# Mutating a minibinder against a Nocardioides DUF6318 family protein

The binder covered a mixed surface on its target, a DUF6318 family protein from Nocardioides, possibly a single domain of it. A helical stretch offered hydrophobic side chains alongside acidic ones, and nearby strands added more of both. Structures and binding outcomes alike were predicted from modeled interfaces, not measured.

Target sequence: MTHLRLAALLAAAALLAAGCSDDDPKPRVDPTPSASPSESPTPTQASSPAVSPSPATAVEAVRLWVRERNIALGSGKTGPLRDLTSPGCSSCEPYIDLIEDVYRAGGRYETTGWTVDNARELKPFEVTAAVTMNGGTMFASADASPDEYAEDKAIFRFRLKAAGGKTKVVFIGLVR

Starting binder, 76 residues in three helices: MTRRELREELHRKMRRNVKKFDEKMRAERARLEAAGEATPEAIAEAYARLREEAKKELLASLTEEELALYRRMPAF

The target's helical stretch ran from Ser90 to Asp101, and its strands supplied Asp147, Tyr149, Asp152 and Leu174. A script chose the mutations, all in the binder. Each candidate was built on and compared with the template, the best design so far.

## 1. Arg72Ala

Arg72, in binder helix 3, formed a salt bridge with target Asp147 and packed against it and Tyr149. The predicted effect of Arg72Ala on binding was detrimental. Alanine reached only Tyr149, and the binder shifted. Losing the charge pair was the likely cost, and the starting design remained the template.

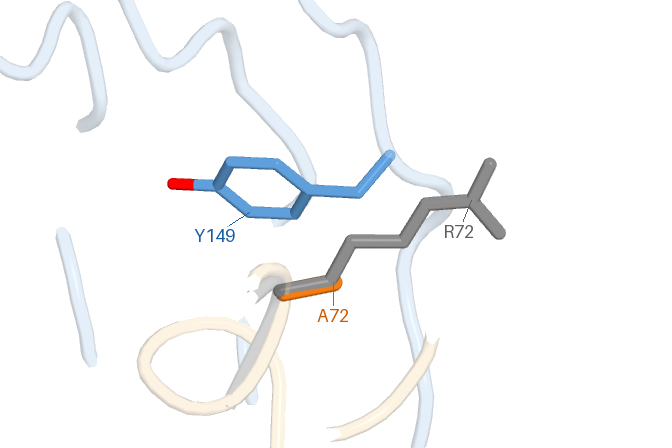
Arg72Ala near target Tyr149, with the old binder overlaid on the new pose; old side chains are gray, new ones orange and target residues blue. The close-ups each come from a single predicted structure, whose polar contacts are dashed; a bond that most other predictions lack is treated as absent in the text.

## 2. Glu8Gln, Val18Asp, Phe76Gln

In helix 1, Glu8 had no stable contact, while Val18 lay against target Ser90 and Ser91. The terminal Phe76 rested on target Met133. Against the template, this variant won by a wide margin on predicted affinity.

Gln8 grazed target Leu174 through Arg176. Asp18 kept both serine contacts and hydrogen-bonded to Ser90, while Gln76 packed against target Tyr149 and bonded to the Ala150 backbone. The binder shifted, giving helix 3 new contacts with target Arg69, Ile99 and Tyr109. Polar groups may have suited these hydrogen-bonding partners, although no mutation could be credited alone. All three were carried forward.

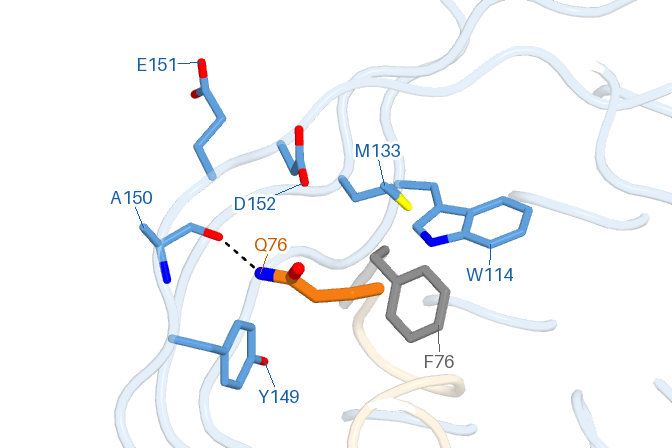
Phe76Gln among target Trp114, Met133, Tyr149 and Ala150.

## 3. His11Ser, Arg72His, Met73Asp

Binder His11 touched target Leu174, and Arg72 paired with target Asp147. Met73 lay on target Pro94, Tyr95 and Leu98, its backbone bonded to Arg69. Incorporating the three mutations was predicted to reduce affinity.

Ser11 still touched Leu174, and His72 replaced the salt bridge with a hydrogen bond. Asp73 gained a salt bridge to Arg69 and a bond to target Trp114 but left the hydrophobic patch. The new polar contacts probably did not repay the lost packing and Asp147 charge pair. The template stood.

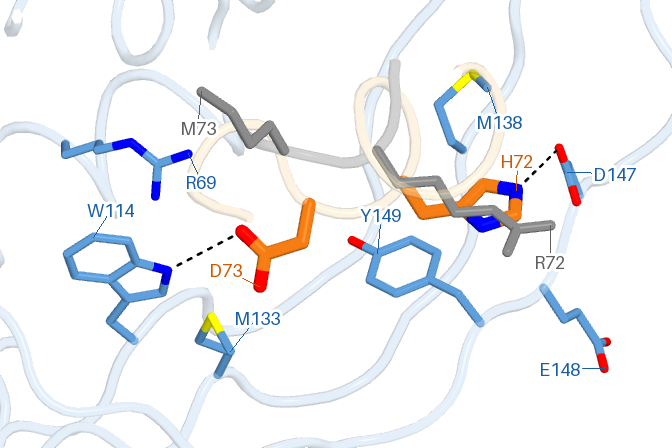
Met73Asp and Arg72His near target Arg69, Trp114, Asp147 and Tyr149.

## 4. Lys19Met, Tyr47Arg, Pro74Gly

Binder Lys19 had no regular partner, and Tyr47, in helix 2, only brushed the target around Pro87 to Glu93. Pro74 packed against target Leu98, Ile99 and Tyr109, with a backbone bond to Arg69. Relative to the template, predicted binding improved.

Met19 stayed out of contact, Arg47 settled on Pro87, and Gly74 kept only the backbone bond. The binder moved, and its Lys55, Arg72 and Gln76 gained contacts with target Asp97, Tyr149 and Met133, respectively. Glycine's flexibility may have let the chain end seat better, though its contribution was not isolated. This became the template.

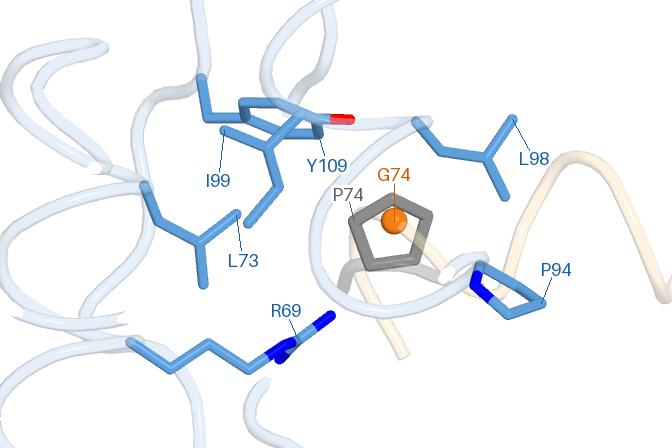
Pro74Gly beside target Arg69, Leu98, Ile99 and Tyr109.

## 5. Arg26Glu, Arg29Lys, Ser61Glu

Arg26 and Arg29 in helix 1 and Ser61 in helix 2 all lacked stable target contacts. The variant was annotated as probably a better binder. The replacements made no lasting contacts either, so the interface did not explain the result. Lower positive charge or altered helix stability might have contributed. All three mutations were kept.

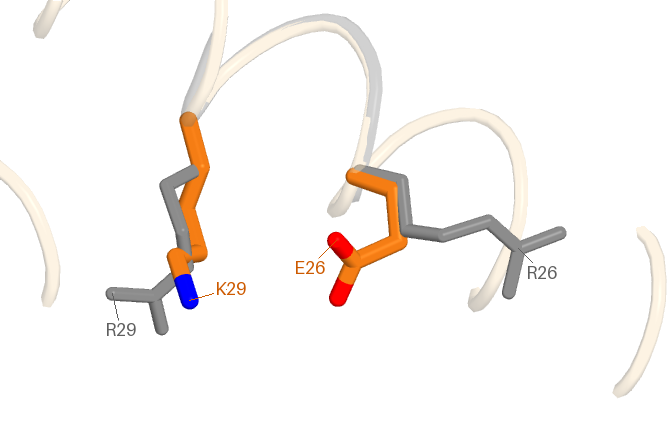
Arg29Lys and Arg26Glu, with the old binder overlaid on the new pose and no target residue near enough to draw.

## 6. Arg3Ser, His11Tyr, Asp18Tyr

Along helix 1, Arg3 paired with target Asp152, His11 touched Leu174, and Asp18 lay against Ser90 and Ser91. In this variant, the binder's modeled hold was much weaker.

Ser3 lost contact. Tyr11 hydrogen-bonded to target Tyr95 and packed on Phe156 and Leu174, while Tyr18 extended to target Phe171. The binder shifted, and its Arg7 came off Leu174. The missing salt bridge, displacement by two bulky rings, or both could have been responsible. The candidate was dropped.

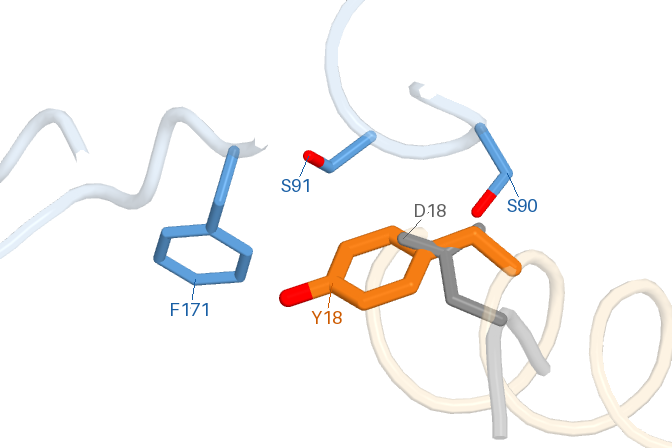
Asp18Tyr near target Ser90, Ser91 and Phe171.

## 7. Arg15Phe

Arg15, in helix 1, made only glancing contact with target Leu174. The predicted effect of Arg15Phe was roughly neutral. The ring merely skimmed target Phe171, apparently burying too little surface to matter. The template kept arginine.

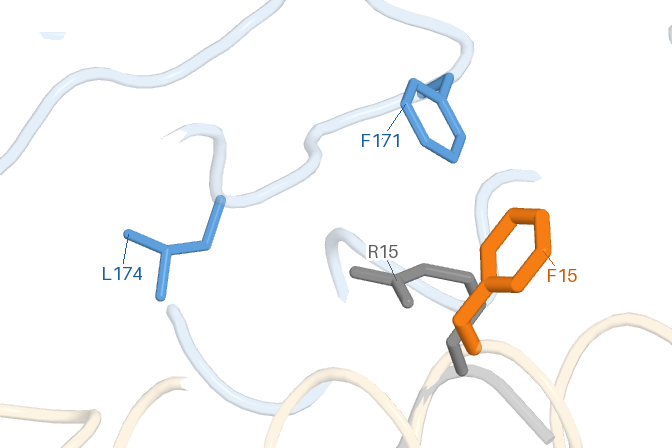
Arg15Phe near target Phe171 and Leu174.

## 8. Arg3Lys, Arg7Ile, Asp18Lys

Binder Arg3 and Arg7 both formed salt bridges with target Asp152, and Arg7 also touched Leu174. Asp18 sat against the two target serines. Against the template, the variant lost heavily on predicted affinity.

The model could not place it reliably, so new contacts were unknown. Isoleucine cannot form a salt bridge, making a weakened Asp152 anchor one plausible cause, with the charge reversal at binder position 18 another. Nothing was carried forward.

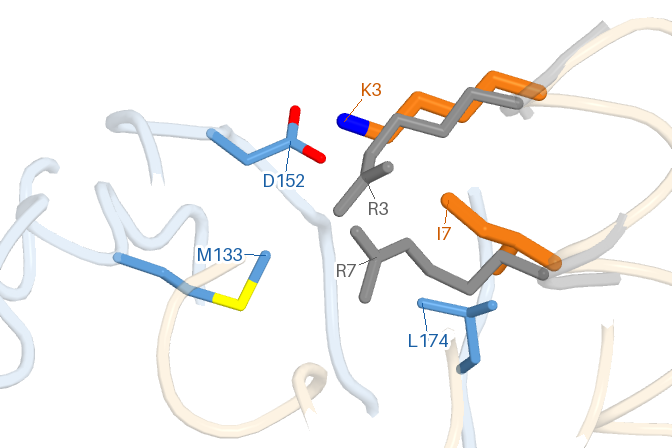
Arg7Ile and Arg3Lys, overlaid on the earlier pose, near target Met133, Asp152 and Leu174.

## 9. Phe21His

Phe21, in helix 1, packed against target Ser90. Incorporating Phe21His was predicted to boost affinity. Histidine hardly reached the serine, but neighboring binder Asp22 regained a hydrogen bond to it that the starting design had made. A smaller, more polar ring may have given Asp22 better access to the hydroxyl. His21 joined the template.

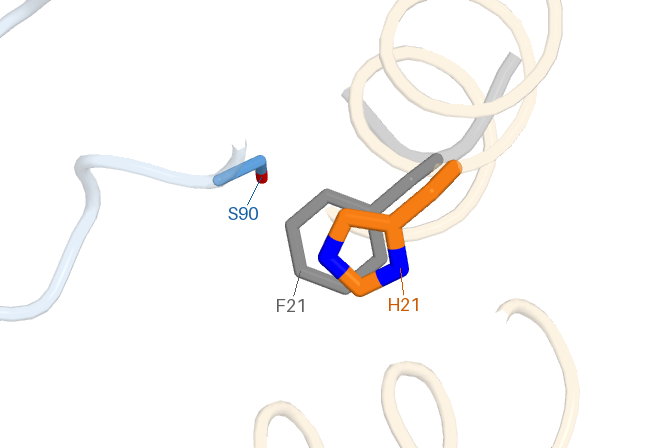
Phe21His beside target Ser90.

## 10. Arg15Tyr, Asp22Gly, Tyr70Asp

Binder Arg15 now lay on target Phe171, close to the like-charged Arg157. Asp22 bonded to target Ser90, and Tyr70, in helix 3, covered Pro94 and Leu98. Relative to the template, predicted binding deteriorated sharply.

No dependable pose emerged. Since an aromatic residue at position 15 had been tolerated earlier, suspicion fell on the other two mutations. Glycine removed a hydrogen-bonding side chain and tends to destabilize helices, while aspartate is a poor match for a hydrophobic patch. The template was retained.

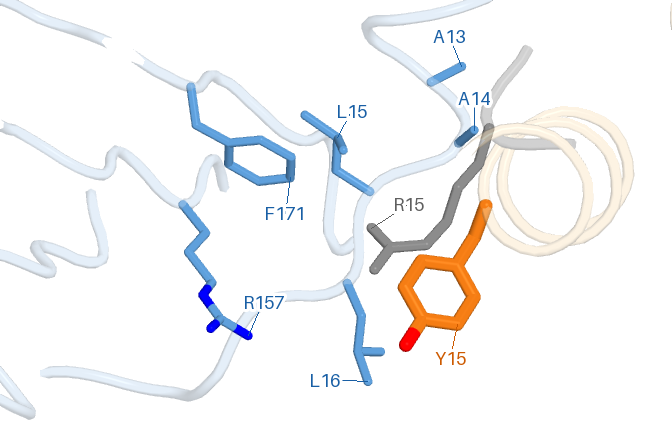
Arg15Tyr near target Ala13 to Leu16, Arg157 and Phe171.

## 11. Gln8Met, His21Asn, Glu52Ser

Binder Gln8 skimmed target Val175 and Arg176, His21 grazed Ser90, and Glu52 had no stable partner. The prediction marked this as probably a neutral change.

Met8 packed on target Leu174 and Val175, Asn21 still grazed Ser90, and Ser52 remained free. Binder Arg51 gained a bond to Ser90. These peripheral positions seemed tolerant, although opposing effects could have canceled. The template did not change.

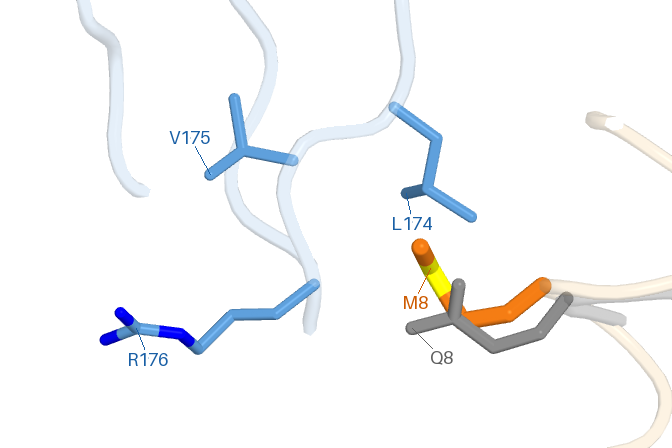
Gln8Met beside target Leu174, Val175 and Arg176.

## 12. Arg15Lys, Arg51Lys, Tyr70Met

Binder Arg15 rested on target Phe171, and Tyr70 on Pro94 and Leu98. Arg51, in helix 2, formed a salt bridge with target Glu93 and bonded to the Pro87 backbone. In this variant, the predicted hold on the target was far weaker.

Its placement was too uncertain to assign contacts. Lysine preserves charge but lacks arginine's broad hydrogen-bonding group, and methionine lacks tyrosine's flat face. Shape therefore probably mattered at one or more of these sites. The candidate was set aside.

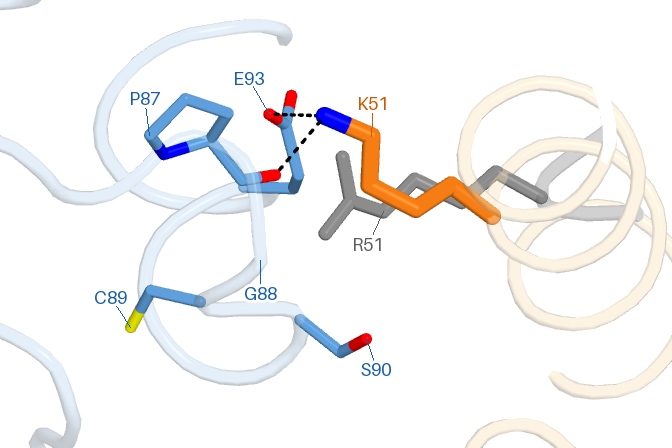
Arg51Lys near target Pro87, Ser90 and Glu93.

## 13. Asp18His, Ala44Lys, Glu52Ala

Binder Asp18 packed against target Ser90, while Ala44 and Glu52 in helix 2 had no lasting contacts. The computed effect on binding was detrimental.

His18 bonded to Ser90 and also touched target Ser91 and Phe171, while the other two positions stayed free. These added contacts did not explain the decline. Every mutation raised the net charge, which might have mattered, as might a ring at position 18. None was adopted.

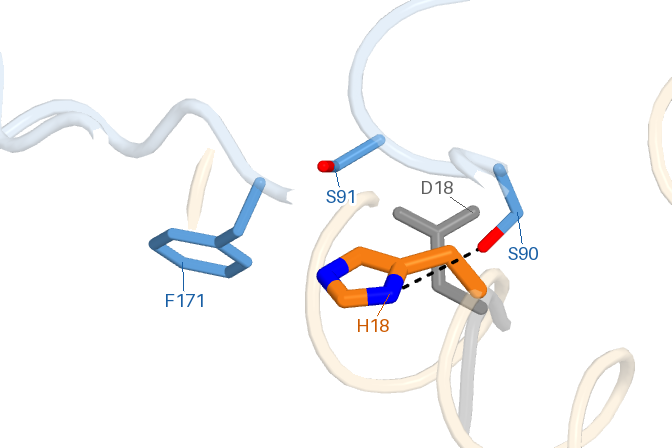
Asp18His near target Ser90, Ser91 and Phe171.

## 14. Gly74Phe

Gly74, in helix 3, made only a backbone hydrogen bond to target Arg69. Against the template, Gly74Phe lost by a large margin on predicted affinity.

Phenylalanine kept that bond and packed on target Pro94, Tyr95 and Leu98. However, binder Met73 lost Pro94 and Arg47 lost target Pro87. The ring probably competed for a patch that its neighbors already filled. Glycine stayed.

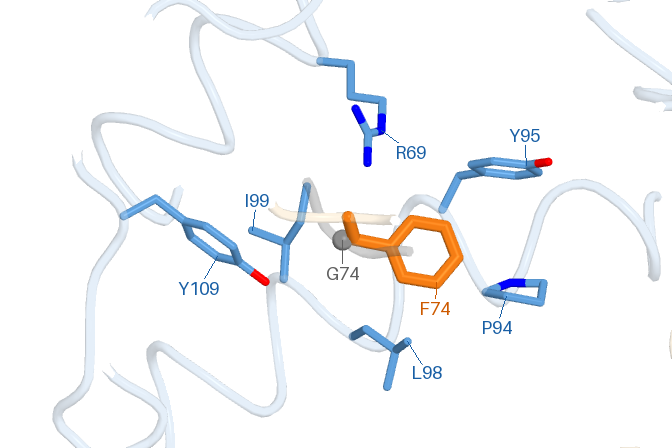
Gly74Phe among target Arg69, Pro94, Tyr95 and Leu98.

## 15. Met14His, Arg51Asp, Lys55Arg

Binder Met14 touched target Pro94, Arg51 engaged Glu93 and Pro87, and Lys55 paired with Asp97 and Asp101. Incorporating these mutations was predicted to reduce affinity greatly.

The variant found no convincing binding position. Placing aspartate opposite Glu93 would turn attraction into repulsion, the likeliest cause, although the other mutations were not tested separately. The template was unchanged.

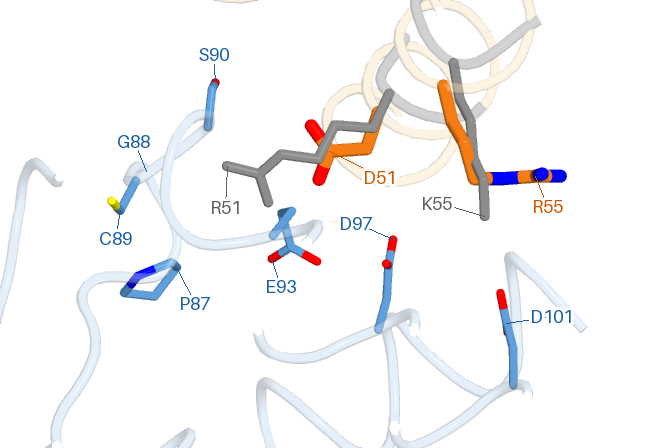
Arg51Asp and Lys55Arg, overlaid on the earlier pose, near target Glu93, Asp97 and Asp101.

## 16. Glu52Ala, Tyr70Leu, Met73Leu

Binder Glu52 had no stable contact. Tyr70 covered target Pro94 and Leu98, and Met73 covered Pro94 and Tyr95, with a backbone bond to Arg69. Relative to the template, predicted binding deteriorated markedly.

Leu70 kept only Leu98 and Leu73 only Tyr95. The binder shifted, and its Gln76 lost the bond to target Ala150. Both leucines missed Pro94, suggesting that hydrophobicity without the necessary reach was insufficient. This candidate was also dropped.

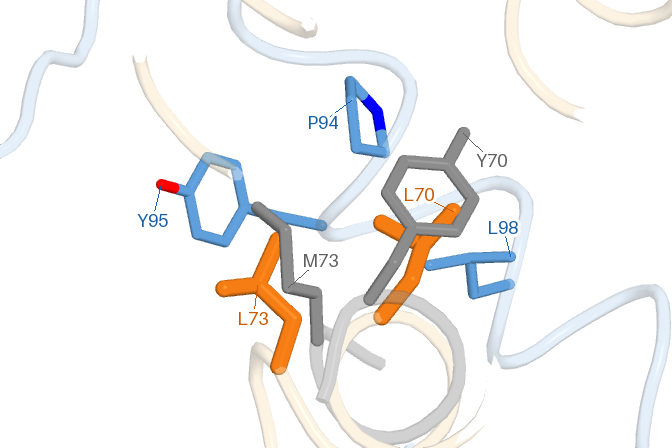
Met73Leu and Tyr70Leu against target Pro94, Tyr95 and Leu98.

## The best design and what the target favored

Candidate 9 was the best overall, with a confidently modeled interface and far better predicted binding than the start. It carried Glu8Gln, Val18Asp, Lys19Met, Phe21His, Arg26Glu, Arg29Lys, Tyr47Arg, Ser61Glu, Pro74Gly and Phe76Gln.

Final sequence: MTRRELRQELHRKMRRNDMKHDEKMEAEKARLEAAGEATPEAIAEARARLREEAKKELLAELTEEELALYRRMGAQ

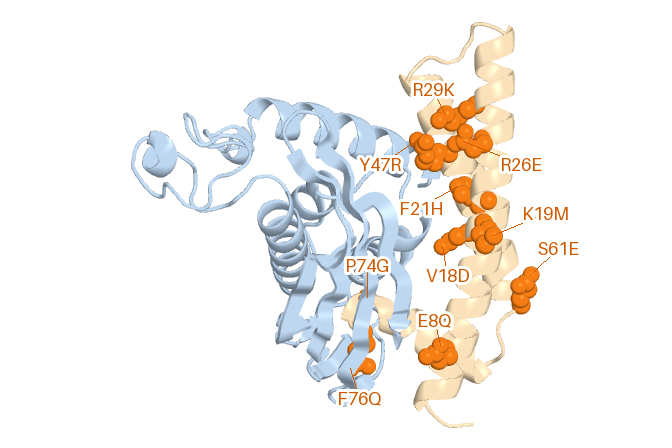
The final complex, with the target pale blue, the binder pale orange and side chains that differ from the start as orange spheres.

The predictions favored basic binder residues opposite the target's acids: Arg3 and Arg7 at Asp152, Arg51 at Glu93, Lys55 at Asp97 and Asp101, and Arg72 at Asp147. Only the last was tested alone. On the target's hydrophobic patch of Pro94, Tyr95 and Leu98, they favored the ring of binder Tyr70 and the long side chain of Met73, followed by a small Gly74. Polar binder residues suited the edges, with Asp18, His21 and Asp22 around target Ser90, and Gln76 reaching the target backbone at Met133 and Ala150.

The models argued against removing salt bridges, shortening the side chains that covered target Pro94, or putting a bulky ring at binder position 74. Larger residues at binder position 18 also fared poorly, though always alongside other mutations. Extra contacts alone did not ensure better predicted binding, particularly when they displaced existing ones.